The binder covers a helix and its neighbouring loops on PaaD, a subunit of 1,2-phenylacetyl-CoA epoxidase from Acetobacteraceae. This surface mixes nonpolar side chains with acidic ones, and the binder is a helical miniprotein of 82 residues. All structures and changes in binding described here come from computation, not experiment.

Target sequence: MNDANDQSTSSELINRARALLEAISDPELPMLSIADLGILRDIRPYQGGVEVLMLPTYPGCPALDMIALEINAALTAAGIFPVKITMVTTFTWTTDLMSSDALHKLSAAGIAPPERNKPVVCPKCLSPSVEEINPFGATACRAIWRCTSCGEGFDRFRCH

Starting binder sequence: QAYRQGLSTEELRRRMLLASVAYTEAHGKRAVAEFTDPREFEAFARYLSREFGLPLKYARWFLRVLAKYGITVEDMRRYANQ

In silico complex, binder last:
């Protein structure tokens, strides 16, 4: 409200678009938003609409096509078009781009988070006596693990 | 599985939108949200899955997004044309 007289029409458009896009969840990790994952990189003016820059978590990730569709649908429903989606190629996604909220959301969902300097522990019994069964679980970013203390199977977040 | 072979992500999305327009109009509807019978919705998803060689879960997700945001056939045409 107070910034309407001091901001361009493009700035208002970008702010509207950002609010809509920050509400979009990853279809394979529905507890996480695309902002939580750090894959939503930038939103820029484009021909009266917007260009959305996205960073894939790995090459050929099919979830990005689904996210791109939802971005287009959300923006179109809000009257924002044209929409151009551009994949960032200048750097590689890492888990360091994830928000701190993302790590907590994964843990709350029973998925062991990707904390580099901490041992993997069973999300049920907290035992560090765990082993990776299969690095490729339900998606490319979810590895299958087992606790050898309590026998519980669990996913661990790991993007290759 | 074959849905990405030989096509860009943008071109695949465009073709899926246009096919969805045709399917929706052929069933006398104006929006994917009007497929409220789960059997009709599943039939639509199976059609897209077969037409484009897609995993069925992707076709369902595609349609759920269109329904979620109330996307009409006119909206789908507009998006397909950029």

The binder's third helix lies against the target's Met66, Leu69, Glu70 and Ala73, while its first helix reaches target Asp65 and its fourth reaches target Asn72. Every mutation is made in the binder, on the best design so far, called the parent sequence.

The first mutant changes tryptophan 61 to tyrosine in the third helix, where the tryptophan rests against the target's Pro27, Met66 and Glu70. Predicted binding is improved, and this becomes the parent sequence. Tyrosine keeps the Pro27 and Met66 contacts and hydrogen bonds to Glu70. A ring tipped with a hydroxyl probably suits this boundary between nonpolar and acidic surface.

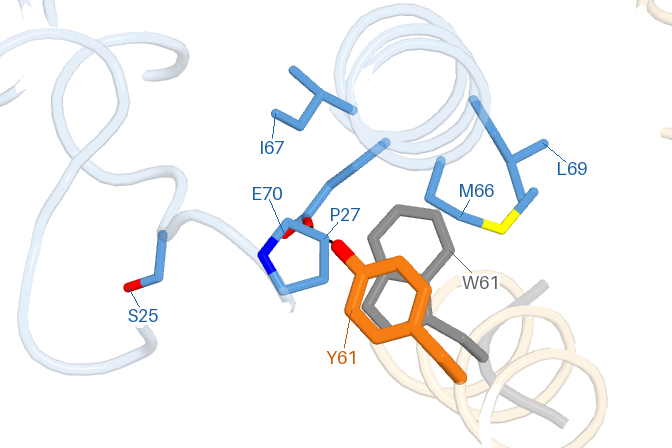
Tryptophan 61 (old side chain, gray) to tyrosine (new, orange), with target residues including Pro27, Met66 and Glu70 in blue. Only one of the repeated predictions is pictured each time, with dashes for its possible hydrogen bonds; a bond that most other predictions lack is treated as absent in the text.

Next, tyrosine 61 to alanine is paired with tyrosine 58 to methionine, one turn away, where the old side chain hydrogen bonds to target Glu28. Predicted binding is essentially unchanged, so the parent sequence stays. Met58 has no stable contact and Ala61 only grazes target Met66, while binder Gln82 gains a hydrogen bond to target Asn72. The contacts do not explain why losing both rings costs so little.

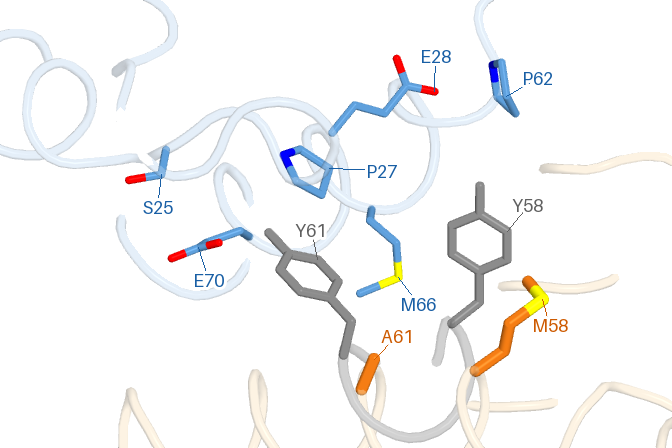
Tyrosine 61 to alanine and tyrosine 58 to methionine, near target Pro27, Glu28, Met66 and Glu70.

Phenylalanine 62 to leucine comes with glutamine 82 to isoleucine. The phenylalanine, in the third helix, leans on target Leu69, and the terminal glutamine brushes target Asn72 and Val83. The pair reduces predicted binding and is dropped. Leu62 still meets Leu69 and Ile82 skims Val83, but binder Thr9 loses its hydrogen bond to target Asp65, and binder Val65 leaves Leu69. The cost may come from a shift in how the binder sits.

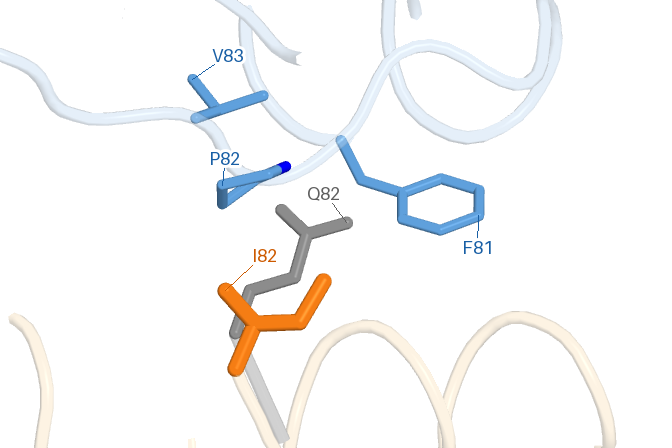
Glutamine 82 to isoleucine beside target Phe81, Pro82 and Val83, with the old binder overlaid on the new pose.

Another mutant combines leucine 17 to phenylalanine with valine 65 to glutamate. Leu17, in the first helix, just reaches target Leu69, while Val65, in the third, sits against target Leu69 and Glu70. Predicted binding is reduced, and neither is kept. Phe17 contacts Leu69 and some contacts form elsewhere, but Glu65 puts a negative charge beside Glu70, which loses its salt bridge to binder Lys68. Repulsion is the likely cause, though it is not tested alone.

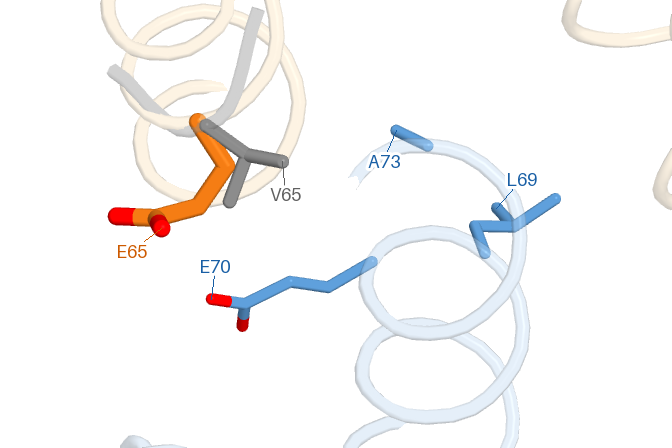
Valine 65 to glutamate, with target Leu69, Glu70 and Ala73.

Leucine 17 to valine and phenylalanine 62 to tyrosine alter a marginal and a fuller contact with target Leu69. They leave predicted binding about the same and are set aside. Val17 makes no lasting contact, Tyr62 stays on Leu69, and binder Thr9 loses its hydrogen bond to target Asp65. Either ring seems able to cover the leucine.

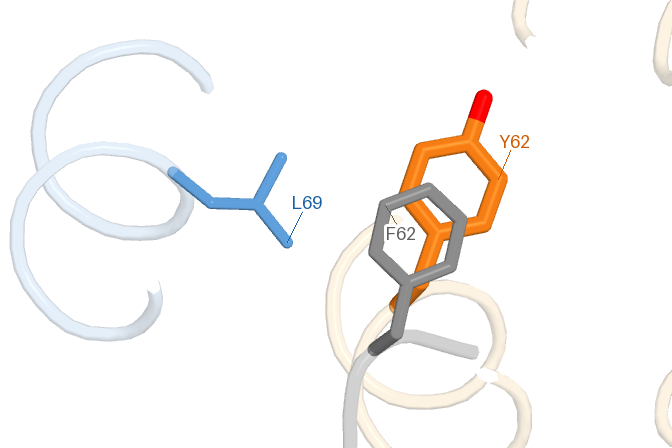
Phenylalanine 62 to tyrosine, beside target Leu69.

Tyrosine 58 to phenylalanine removes the hydroxyl from a residue that hydrogen bonds to target Glu28. With predicted binding unchanged, the tyrosine stays. Phe58 lies against target Met66 instead, so a nonpolar contact may make up for the polar one.

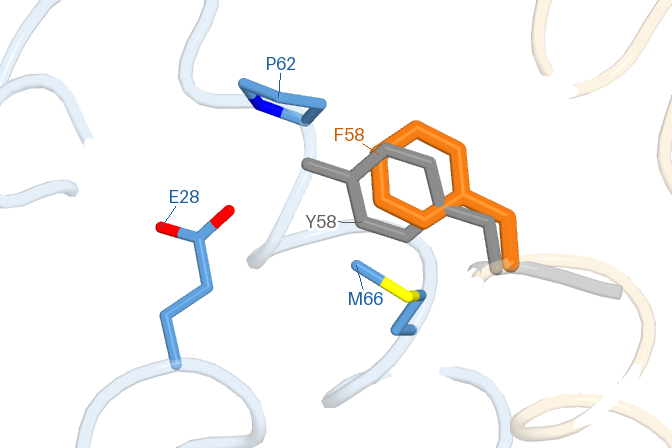
Tyrosine 58 to phenylalanine, with target Glu28, Pro62 and Met66.

The next mutant joins leucine 12 to phenylalanine with tyrosine 79 to methionine. Leu12, in the first helix, has no regular target partner, whereas Tyr79, in the fourth, touches target Leu69 and Asn72. Predicted binding is greatly improved, and both mutations enter the parent sequence. Met79 lies along the target's Asn72, Ala73 and Thr76, where a flexible chain plausibly fits better than a rigid ring. Phe12 makes no steady target contact, but it could contribute through the binder's own fold.

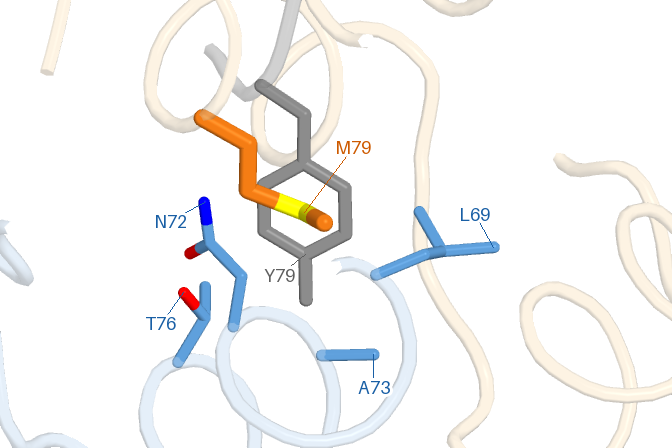
Tyrosine 79 to methionine, with target Leu69, Asn72, Ala73 and Thr76.

In the binder's opening loop, tyrosine 3 to threonine replaces a hydrogen bond partner of target Asp65. Predicted binding holds level, and the mutation is not adopted. Thr3 has no persistent contact, and binder Tyr58 comes away from target Met66. The hydrogen bond may be worth little because water can replace it.

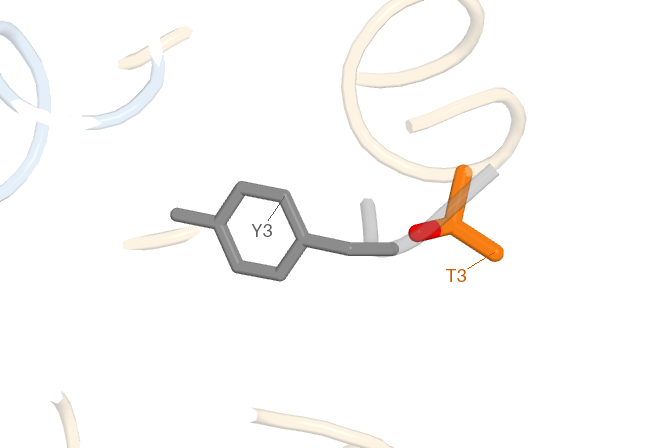
Tyrosine 3 to threonine, with the old binder overlaid on the new pose and no target residue near enough to draw.

Tyrosine 3 to tryptophan changes that same partner of target Asp65, now alongside arginine 78 to isoleucine in the fourth helix, where the arginine rests on target Phe81. There is no appreciable change in predicted binding, and the parent sequence stands. Trp3 finds no stable partner, while Ile78 touches target Thr76 as well as Phe81. The arginine's charge appears dispensable.

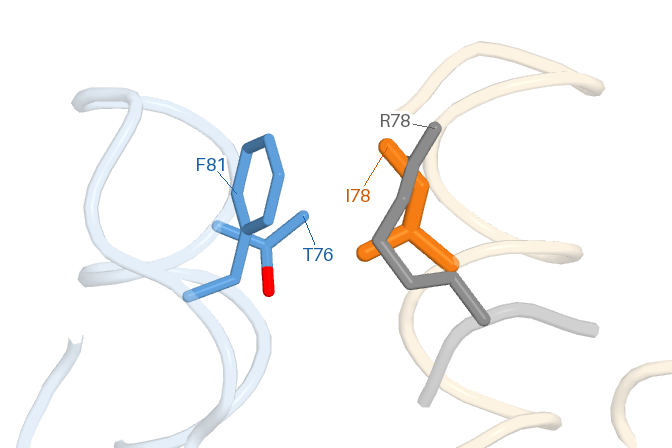
Arginine 78 to isoleucine, with target Thr76 and Phe81.

Arginine 13 to leucine and aspartate 75 to leucine each remove a charge. Arg13, in the first helix, grazes target Asn72, and Asp75, in the fourth, meets target Thr76. Together they improve predicted binding, and both are carried forward. Leu13 settles against target Ala68 and Leu69, Leu75 keeps the Thr76 contact, and binder Tyr58 gains target Ala63. Covering more nonpolar surface is a reasonable explanation, although neither mutation is isolated.

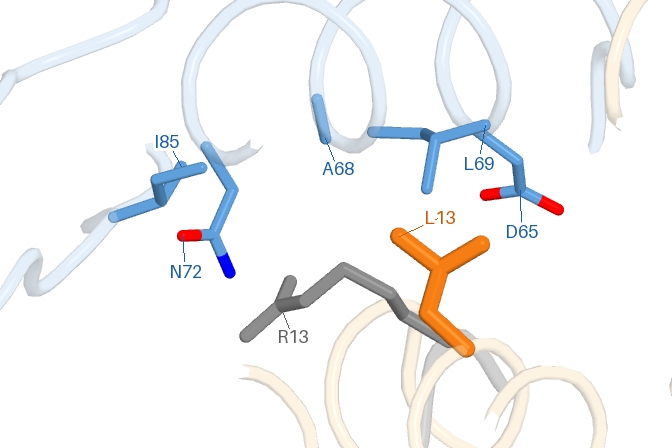
Arginine 13 to leucine, with target Asp65, Ala68, Leu69 and Asn72.

Tyrosine 3 to histidine is tried with lysine 57 to arginine. Tyr3 now touches target Pro62 besides bonding to Asp65, and Lys57, in the third helix, forms a salt bridge with target Glu28. Predicted binding is unchanged, and so is the parent sequence. Both replacements preserve these interactions, which probably explains the result. Added contacts from binder Arg4 to Asp65 and binder Gln82 to target Phe81 bring no evident benefit.

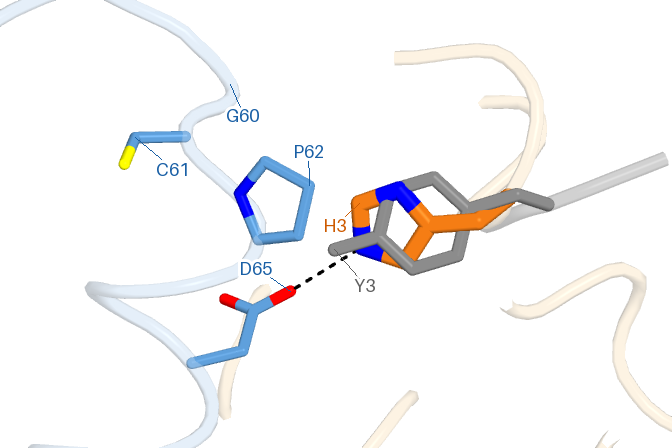
Tyrosine 3 to histidine, near target Pro62 and Asp65.

In the fourth helix, leucine 75 to aspartate accompanies methionine 79 to isoleucine. Both old residues touch target Thr76, and the methionine also meets target Asn72 and Ala73. The mutant is comparable in predicted binding and is not retained. Asp75 still reaches Thr76, and Ile79 loses only Ala73, while binder Leu54 and Tyr69 gain target Met66 and Ala77, respectively. Tolerance of the aspartate hints that Leu13 matters more than Leu75 in the earlier gain.

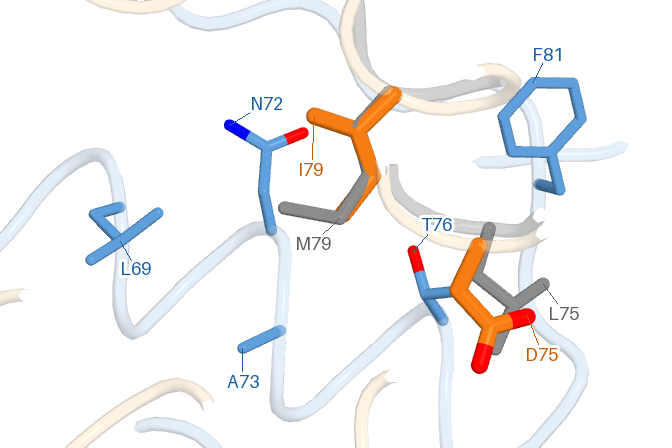
Methionine 79 to isoleucine and leucine 75 to aspartate, near target Asn72, Ala73 and Thr76.

Tyrosine 69 to asparagine is combined with methionine 79 to tyrosine. Binder Tyr69, in the third helix, hydrogen bonds to target Glu70 and covers it along with Ala73 and Ala74; Met79 spans target Asn72, Ala73 and Thr76. Here predicted binding is reduced, and the pair is discarded. Asn69 keeps only Ala73, Tyr79 keeps only Asn72, and binder Gln82 slips off target Pro82 and Val83. Thinner coverage of the target helix probably accounts for the decline, but the two effects cannot be separated.

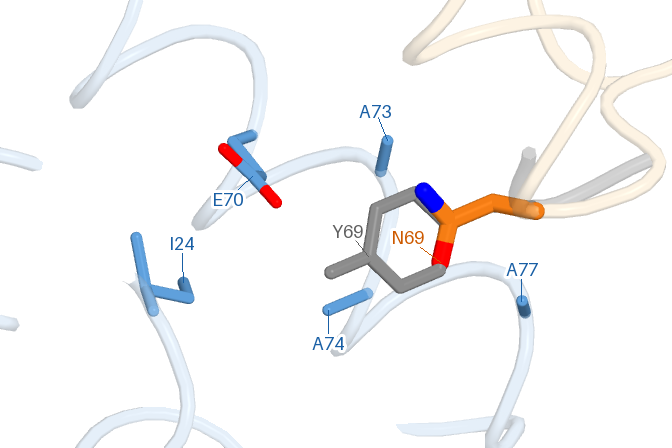
Tyrosine 69 to asparagine, with target Glu70, Ala73 and Ala74.

Glutamate 34 to aspartate alters a loop residue with no steady target contact, while tyrosine 61 to histidine alters the ring that meets target Pro27 and Met66 and bonds to Glu70. Predicted binding stays much the same, and neither is taken up. His61 keeps the nonpolar contacts without the hydrogen bond. Given that alanine is also tolerated here, that bond alone is unlikely to explain tyrosine's advantage over tryptophan; shedding the bulkier ring may matter too.

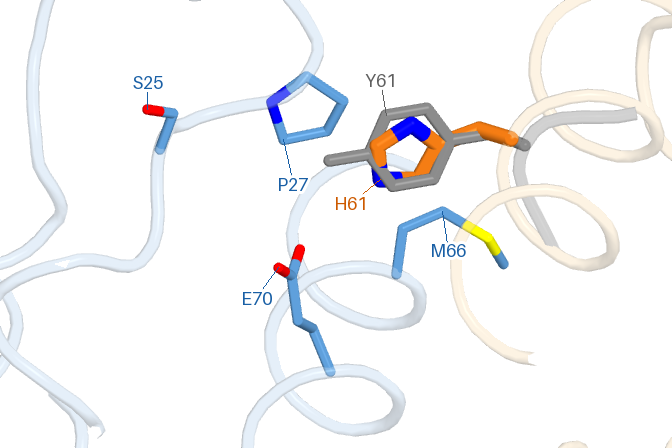
Tyrosine 61 to histidine, with target Pro27, Met66 and Glu70.

Another pairing is tyrosine 3 to leucine with methionine 79 to isoleucine. The tyrosine contacts target Pro62 and Asp65, and the methionine contacts target Asn72, Ala73 and Thr76. Predicted binding is unchanged, leaving the parent sequence in place. Leu3 retains Pro62, Ile79 retains Asn72 and Thr76, and binder Tyr58 loses target Ala63. Isoleucine again seems an adequate aliphatic substitute at position 79.

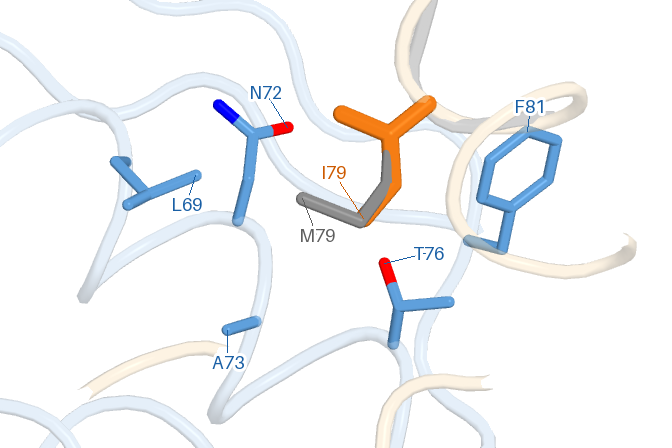
Methionine 79 to isoleucine, with target Asn72, Ala73 and Thr76.

Tyrosine 58 to glutamine and phenylalanine 62 to asparagine exchange two rings for amides. In this parent sequence, Tyr58 bonds to target Glu28 and touches Pro62, Ala63 and Met66, while Phe62 covers target Met66 and Leu69. Predicted binding shows no real change, and the rings stay. Gln58 holds only Met66 and Asn62 only Leu69, but binder Met16 and Leu66 now reach Leu69 too, which may compensate.

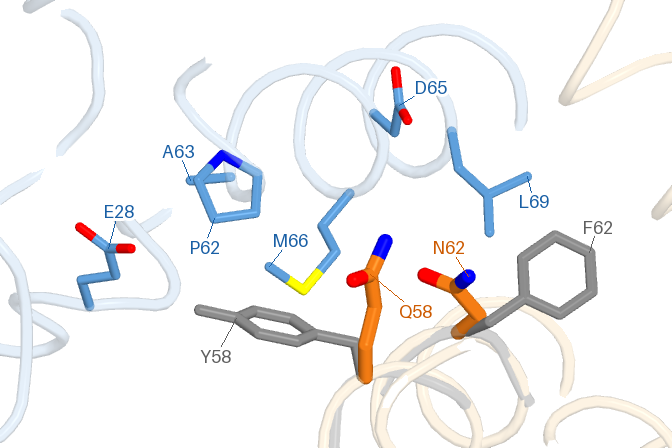
Tyrosine 58 to glutamine and phenylalanine 62 to asparagine, near target Glu28, Met66 and Leu69.

Tyrosine 3 to arginine, at the contact with target Pro62 and Asp65, comes with phenylalanine 62 to leucine, over target Met66 and Leu69. The result is unchanged predicted binding, and neither is kept. Arg3 has no settled partner and binder Lys57 loses its salt bridge, but Leu62 preserves both contacts, with binder Met16 and Leu66 joining it on Leu69. Leucine's earlier poor showing may therefore reflect its companion mutation or the different parent sequence.

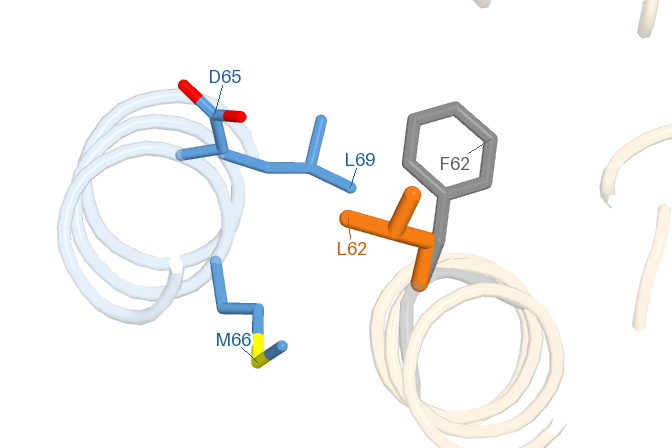
Phenylalanine 62 to leucine, with target Asp65, Met66 and Leu69.

Tyrosine 3 to tryptophan is then made alone, again replacing the residue that meets target Pro62 and Asp65. Predicted binding is about the same, so tyrosine remains. Trp3 touches Pro62 without bonding to Asp65, binder Arg4 gains a contact with Asp65, and binder Tyr58 loses target Ala63. Position 3 appears to contribute little.

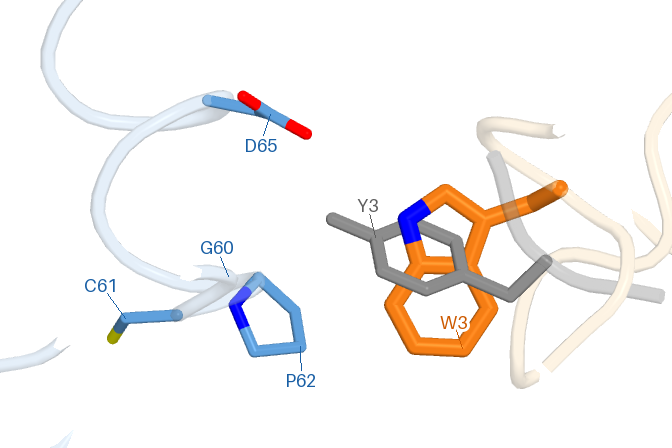
Tyrosine 3 to tryptophan, with target Gly60, Cys61, Pro62 and Asp65.

The best design carries leucine 12 to phenylalanine, arginine 13 to leucine, tryptophan 61 to tyrosine, aspartate 75 to leucine and tyrosine 79 to methionine. Its predicted binding is greatly improved over the start, and its interface is modelled with confidence.

Final binder sequence: QAYRQGLSTEEFLRRMLLASVAYTEAHGKRAVAEFTDPREFEAFARYLSREFGLPLKYARYFLRVLAKYGITVELMRRMANQ

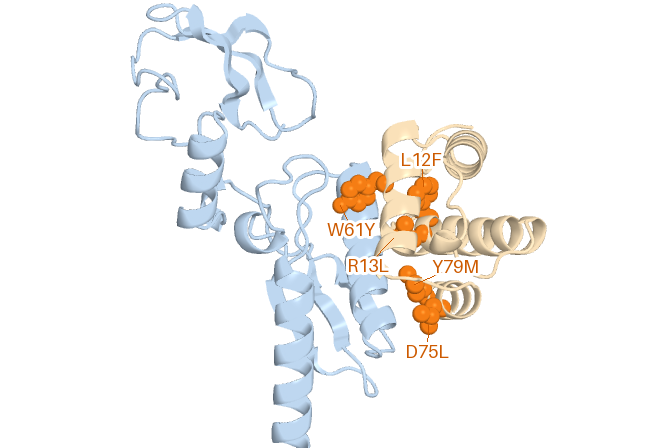
The final complex, with the target pale blue, the binder pale orange and side chains that differ from the start as orange spheres.

The predictions favor a binder that covers the target helix from Met66 to Thr76 with mostly nonpolar side chains. That means methionine or isoleucine rather than tyrosine at binder position 79, leucine at 13 against target Ala68 and Leu69, valine at 65, and probably tyrosine at 69 over target Glu70, Ala73 and Ala74. These preferences are inferred from paired mutations. The one isolated gain is tyrosine over tryptophan at binder position 61.

Around target Glu70, the best design places hydrogen bond donors and a positive charge, supplied by binder Tyr61, Tyr69 and Lys68. Binder positions 3, 58 and 75 accept varied chemistry, as does 62 in most settings, so a visible contact is not necessarily an important one. What the predictions argue against is an acid at binder position 65, tryptophan at 61, and a short polar residue at 69 combined with tyrosine at 79.